# Sequence variants of a minibinder against a BrnT family toxin

The target is a BrnT family toxin from Clostridia.

Target sequence: MFEFFDFDFSSVTFEWDEQKDRLNFIKHGIHFKTVAKVFLDPNKLIREDEEHPEELRYDILGMVGKVLFVVCAFKDENVVRLISARLATAIERARYEHGEDDFE

Starting binder sequence: SNRHPIGDVTPAELREYVDAFLKLIEKVNGDEKRLESVIRNLESLIKVLAKGGTDVSELIAAKELAERYLAKFQ

In silico complex, binder last:
């Protein structure tokens, strides 16, 4: 279930694997330095990503020109690791536009 | 891999964020908790972007609007 979340980006830095960033740009046209701006979106939504039981990851829906689907992990108190990012699907965009309203 | 701060925000991106905040403030005007969250979000954003030399005057105006709305719940 996606929900709104507060984020204090005044004390946060981002990290990513440079080769994954290059591949993400080749595949999706999006560099992770641009993806990090998703955290500036006041309407951004988050959910726990249950696809990776070995590592706690989060899915974020947020706007940087277009609605993005971003996978990340939170490391330490103030580091966000960006794992992958792509354009949101039509269903995901609809979810983003509704905010945290429950849809079954 | 190296740590990266938030990158530069273009004027177009800044306009988009300001518009999103203004729209959200009007939407949540009846919700004290959401107004408080929006104000915290704006404070954090203003601090980061001002350090980078971005003109944050419209974000400050948005924060002041949200603060006026919040004052109604005094």
């Amino acid at each position: 279930m996606f929900e709104f979340f507060d984020f204090d980006f005044s004390s946060v830095t981002f990290e990513w694997d440079e080769q994954k960033d290059r591949l993400n740009f080749i595949k999706h046209g999006i560099h992770f330095k641009t993806v990090a701006k998703v955290f500036l979106d006041p309407n951004k939504l988050i959910r726990e990503d249950e696809e990776h039981p070995e590592e706690l990851r989060y899915d974020i829906l947020g706007m940087v020109g277009k609605v993005l689907f971003v996978v990340c992990a939170f490391k330490d108190e103030n580091v966000v690791r960006l794992i992958s990012a792509r354009l949101a699907t039509a269903i995901e965009r609809a979810r983003y536009e509704h905010g945290e309203d429950d849809f079954e | 891999s190296n740590r990266h701060p938030i990158g530069d925000v273009t004027p177009a991106e800044l306009r988009e964020y300001v518009d999103a905040f203004l729209k959200l403030i009007e939407k949540v005007n009846g919700d004290e908790k959401r107004l408080e969250s929006v104000i915290r979000n704006l404070e954090s954003l203003i601090k980061v972007l001002a350090k980078g030399g971005t003109d944050v005057s419209e974000l400050i105006a948005a924060k002041e609007l949200a603060e006026r709305y919040l004052a109604k719940f005094q």

All structures and outcomes come from comparing computed models of the complex, and none is measured.

(1) I6N is predicted to lower affinity relative to the starting design, which remains the current lead. Ile6, in the binder's N-terminal loop, rests against target Phe14, Ala36 and Leu40, whereas Asn6 holds no stable contact. A polar amide is probably a poor match for this hydrophobic patch.

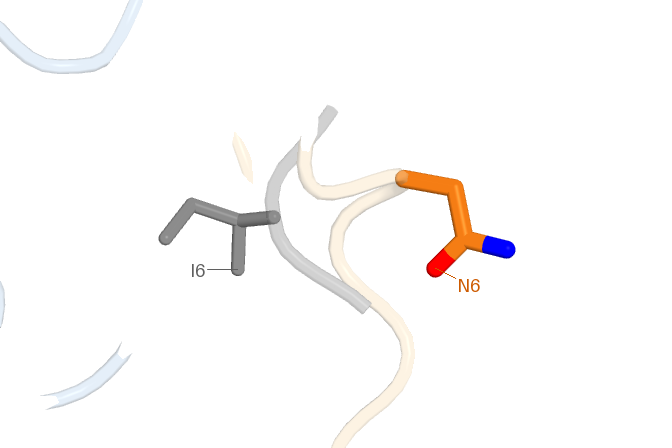
I6N, with the old binder laid onto the new pose, the old side chain gray and the new orange; target residues, blue in close-ups, are too distant to be drawn. Dashes in these pictures mark polar contacts in a single prediction; only those that persist from model to model count as bonds in the text.

(2) With D8W, the binder is expected to grip the target less well than the current lead. Binder Asp8, in the same loop, makes a backbone hydrogen bond to target Lys37, which Trp8 only grazes. Losing that bond, and a negative charge near the lysine, may explain the decline.

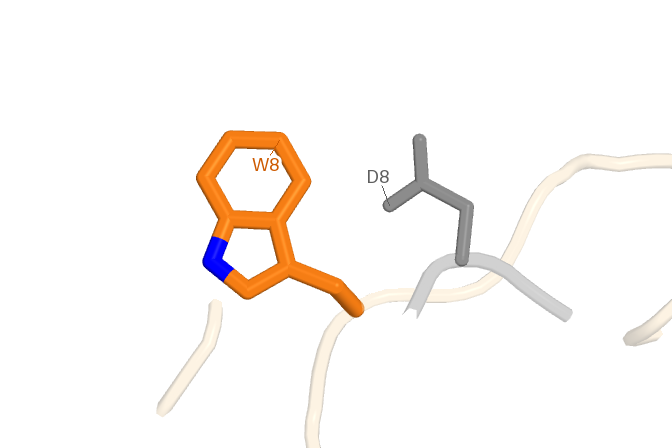
D8W, with no target residue near enough to be drawn.

(3) The I6T mutant should, by prediction, bind less avidly than the current lead. Thr6 touches target Phe9 in place of Phe14, Ala36 and Leu40, while binder His4 and Leu45 lose their packing against target Phe14 and Phe9, respectively. Threonine keeps isoleucine's branching but appears too small and polar for the patch.

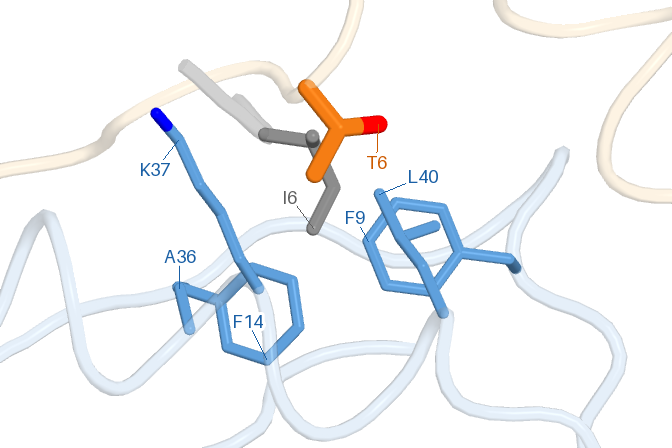
I6T with target Phe9, Phe14, Ala36, Lys37 and Leu40.

(4) Relative to the current lead, H4V seems to leave modelled complex formation about the same. Val4 keeps this loop position's backbone hydrogen bond with target Phe14 and its contact with Trp16, but no longer packs against Phe14. A bond between two backbones needs no particular side chain, which may explain the tolerance. The edit is not kept.

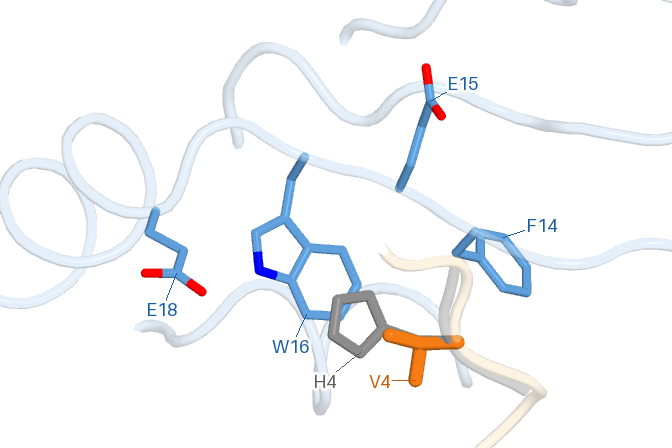
H4V with target Phe14, Glu15, Trp16 and Glu18.

(5) R34A is computed to be roughly affinity-neutral and is not carried forward. Arg34, in the binder's second helix, lies against target Phe4, while Ala34 has no lasting contact. That interaction apparently contributes little.

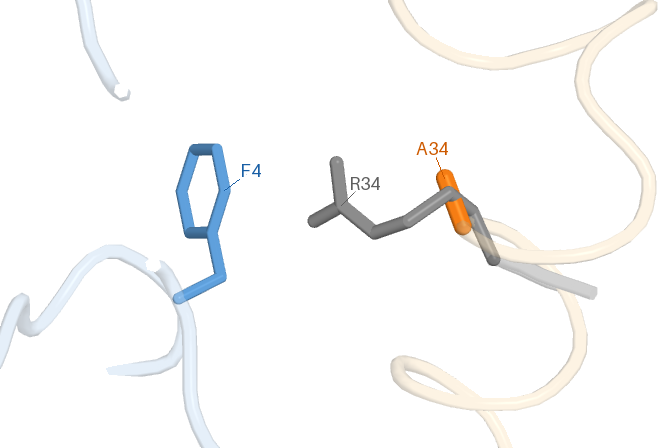
R34A beside target Phe4.

(6) K47N probably makes no real difference to predicted affinity, and the current lead stands. Lys47, in the second helix, touches target Ser10. With Asn47, both this position and binder Val48 lose that contact, while binder Arg34 gains a salt bridge to target Glu100. The lost packing may be minor or offset by the new pairing.

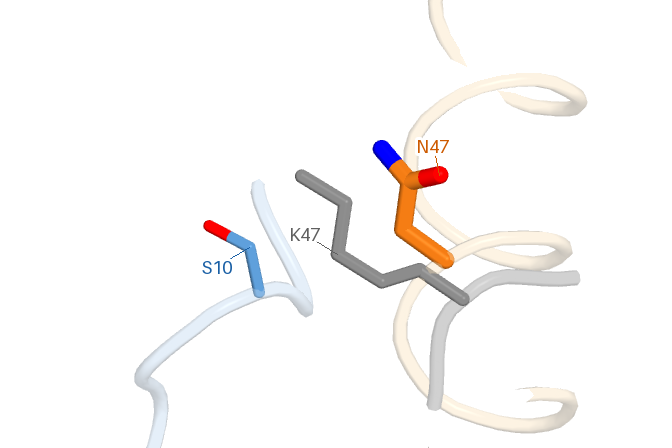
K47N beside target Ser10.

(7) With I6L, the binder is predicted to grip the target better, and this variant becomes the current lead. Leu6 meets the same target residues as isoleucine: Phe14, Ala36 and Leu40. Elsewhere, binder Val9 reaches target Leu40, binder Asn41 hydrogen-bonds to target Lys44, and binder Ser44 trades its bond to the target Ser10 backbone for packing. Leucine branches farther from the backbone, which may seat the loop better on the patch.

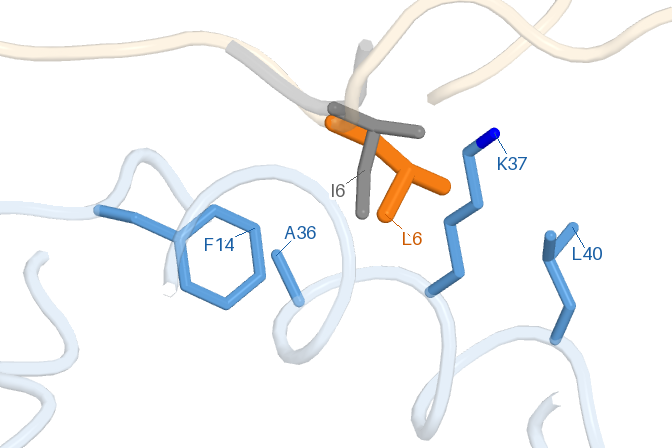
I6L with target Phe14, Ala36, Lys37 and Leu40.

(8) The L45A mutant is expected to bind more avidly than the current lead and replaces it. Leu45, in the second helix, contacts target Phe9 and Leu40, whereas Ala45 keeps only Phe9. Binder Val9 also leaves target Leu40, and binder Tyr17 gains a hydrogen bond to the target Lys37 backbone. An improvement despite less packing suggests that a small side chain lets the helix settle more comfortably.

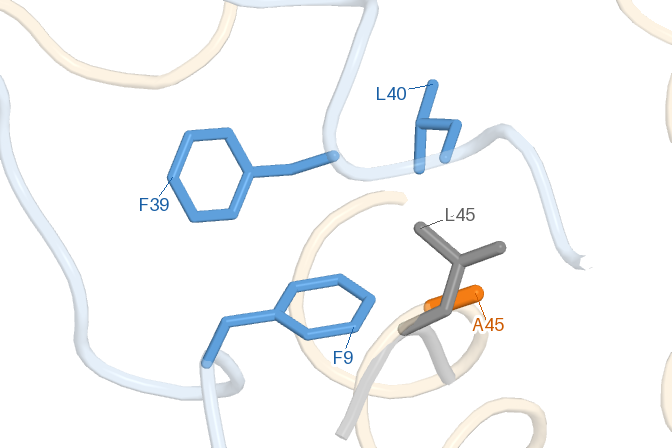
L45A with target Phe9, Phe39 and Leu40.

(9) Relative to the current lead, R40H+V48R seems to strongly disfavor modelled complex formation. In the second helix, His40 replaces a salt bridge to target Asp6 with a hydrogen bond. Arg48 keeps valine's contact with target Phe9, touches Ser10 and bonds to the backbone of Phe9 and Val12. Binder Asn41 also loses its bond to the target Phe5 backbone. The missing charge pair or the bulky, charged Arg48 could be responsible, but the edits are not separated.

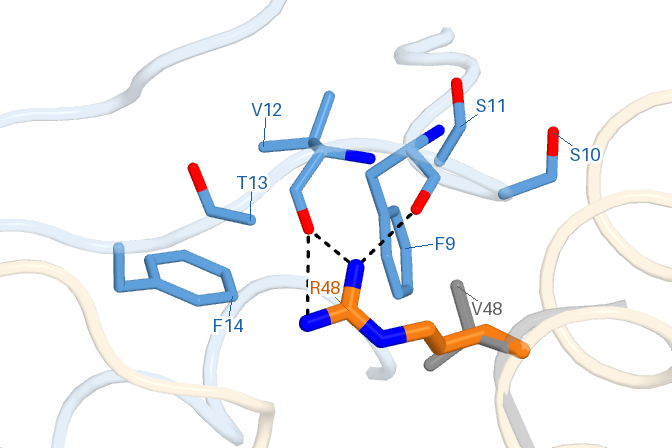
V48R with the target segment from Phe9 to Phe14.

(10) K47L is an essentially affinity-neutral edit in the models and is not adopted. Leu47 touches target Ser10 as lysine does. Together with K47N, this suggests that the position is fairly indifferent to charge and polarity.

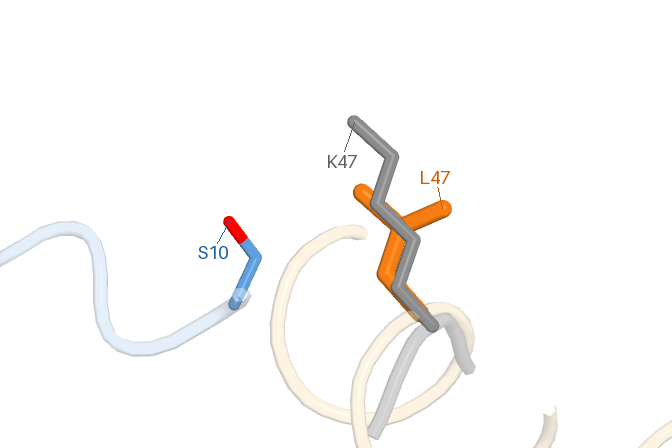
K47L beside target Ser10.

(11) The prediction for N41V+S44L is a large loss in affinity. In the second helix, Asn41 hydrogen-bonds to target Lys44 and the Phe5 backbone, and Ser44 to target Asp8 and the backbone of Phe9 and Ser10. Val41 merely rests against target Asp6, and Leu44 against target Asp8 and Phe9. Binder Tyr17 and Ala45 also lose contacts. Covering polar groups with side chains that cannot bond to them is a likely cost, although neither edit can be blamed alone.

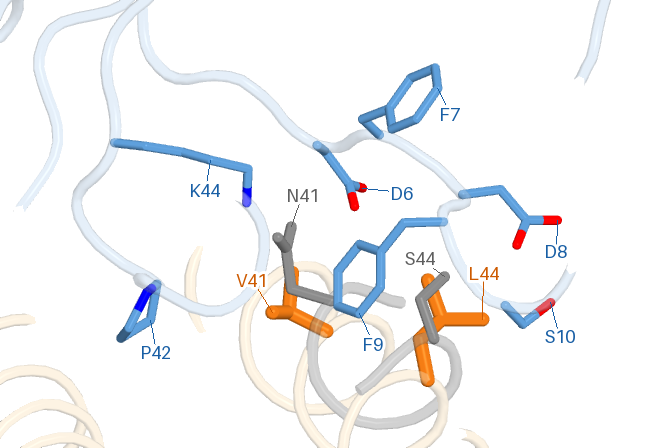
N41V+S44L with target Asp6, Asp8, Phe9, Ser10 and Lys44.

(12) With R3Q, the predicted grip on the target is about the same, so the current lead is retained. Arg3, in the binder loop, forms a salt bridge with target Glu15 and lies against Val79. Gln3 instead hydrogen-bonds to target Thr13. The salt bridge appears replaceable, perhaps because the new bond compensates.

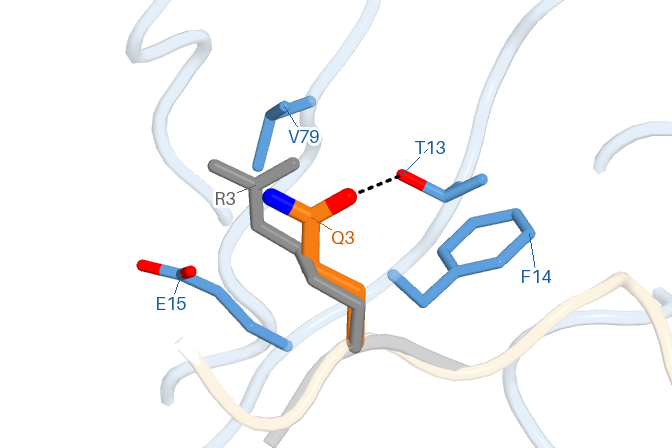
R3Q with target Thr13, Phe14, Glu15 and Val79.

(13) The V9S+S44E mutant is expected to bind less avidly than the current lead. Loop residue Val9 only brushes target Lys37 and Leu40, while Ser9 hydrogen-bonds to Lys37. Glu44 gives up serine's bonds to target Asp8, Phe9 and Ser10 and lies against Leu40. The binder shifts, and its Asp8 and Glu13 release target Lys37, with Glu13 pairing with target Lys33 instead. Repulsion between Glu44 and target Asp8 is a plausible cause, but V9S may contribute.

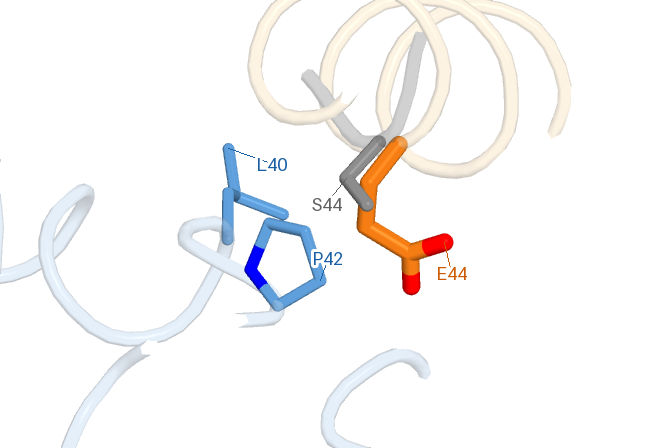
S44E with target Leu40 and Pro42, the old binder laid onto the new pose.

(14) Relative to the current lead, A45R is predicted to disfavor complex formation. Arg45 keeps the contact with target Phe9, adds Leu40 and bonds to the backbone of Phe39 and Leu40, but brings its positive charge close to target Lys44. Losses elsewhere include the salt bridge from binder Arg40 to target Asp6. As L45A suggests, bulk seems unwelcome here, and repulsion may add to the penalty.

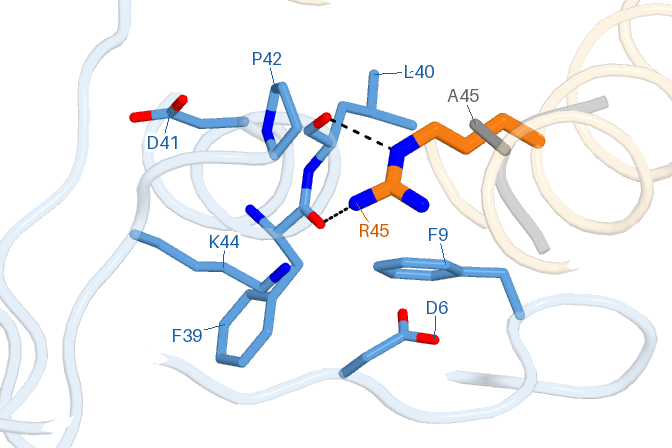
A45R with target Asp6, Phe9, Phe39, Leu40 and Lys44.

(15) Y17T+F21Y is computed to enhance affinity and becomes the current lead. In the first helix, Tyr17 contacts target Leu40 and Asp41 and bonds to the backbone of Lys37 and Met63, whereas Thr17 retains only Leu40. Tyr21 sits against target Pro42 as phenylalanine does. These contacts do not explain the gain, and neither edit is tested alone.

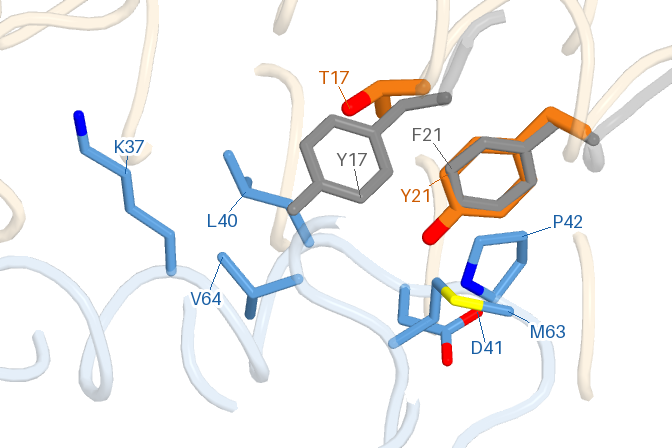
Y17T+F21Y with target Lys37, Leu40, Asp41, Pro42 and Met63.

(16) R3Y+V48I probably brings no real change in predicted affinity and is not kept. Tyr3 lies against target Glu15 and Val79 without arginine's salt bridge. Ile48 keeps target Phe9 and adds Ser10, whose backbone gains a hydrogen bond from binder Lys51. The result fits a dispensable charge at position 3 and a conservative replacement at 48, though opposing effects could cancel.

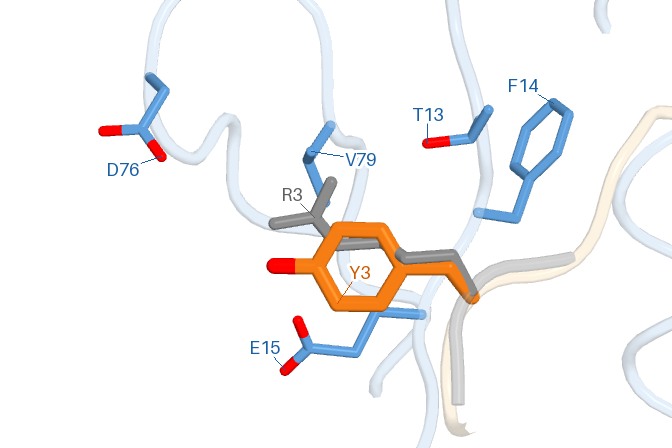
R3Y with target Thr13, Phe14, Glu15, Asp76 and Val79.

(17) With L22E+N41Q, the binder is expected to hold the target about as well as the current lead, which stays in place. Position 22, in the first helix, has no stable target contact with either side chain. Gln41 keeps the hydrogen bond to target Lys44 but loses the one to the Phe5 backbone. Binder Ser44 also loses its bonds to the target backbone. New packing of binder Val9 against target Lys37, and of binder Glu16 against target Met63 and Val64, may compensate.

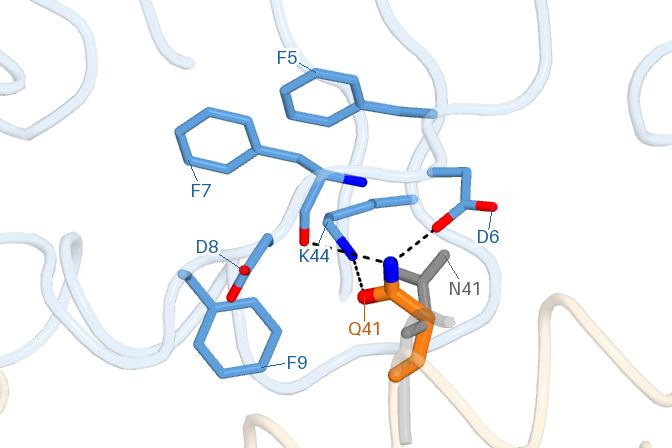
N41Q with target Phe5 through Phe9 and Lys44.

The best design overall is variant 15, which carries I6L+Y17T+F21Y+L45A. It is predicted to bind far better than the starting design, and its interface is modelled with confidence.

Final binder sequence: SNRHPLGDVTPAELRETVDAYLKLIEKVNGDEKRLESVIRNLESAIKVLAKGGTDVSELIAAKELAERYLAKFQ

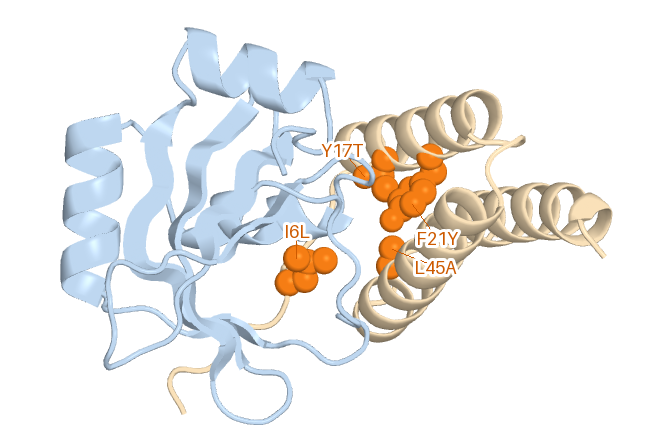
The final complex, with the target pale blue, the binder pale orange and the side chains that differ from the start as orange spheres.

The predictions favor a binder that covers the target's hydrophobic residues while giving the neighboring polar groups partners. In the binder loop, they favor leucine at 6 against target Phe14, Ala36 and Leu40, and aspartate over tryptophan at 8, near target Lys37. In the first helix, Thr17 and Tyr21 are favored as a pair, facing target Leu40 and Pro42. In the second helix, alanine is the best residue tried at 45, beside target Phe9. Paired edits also support, less directly, keeping Arg40 opposite target Asp6, an amide at 41 for target Lys44, serine at 44 for target Asp8, and valine or isoleucine at 48 against target Phe9.

Binder positions 3, 4, 34 and 47 tolerate the replacements tried, as does 22 within a pair. The predictions argue against polar residues at 6 and bulky residues at 45, and against combinations that put glutamate at 44, make both 41 and 44 hydrophobic, or remove the Arg40 salt bridge while placing arginine at 48.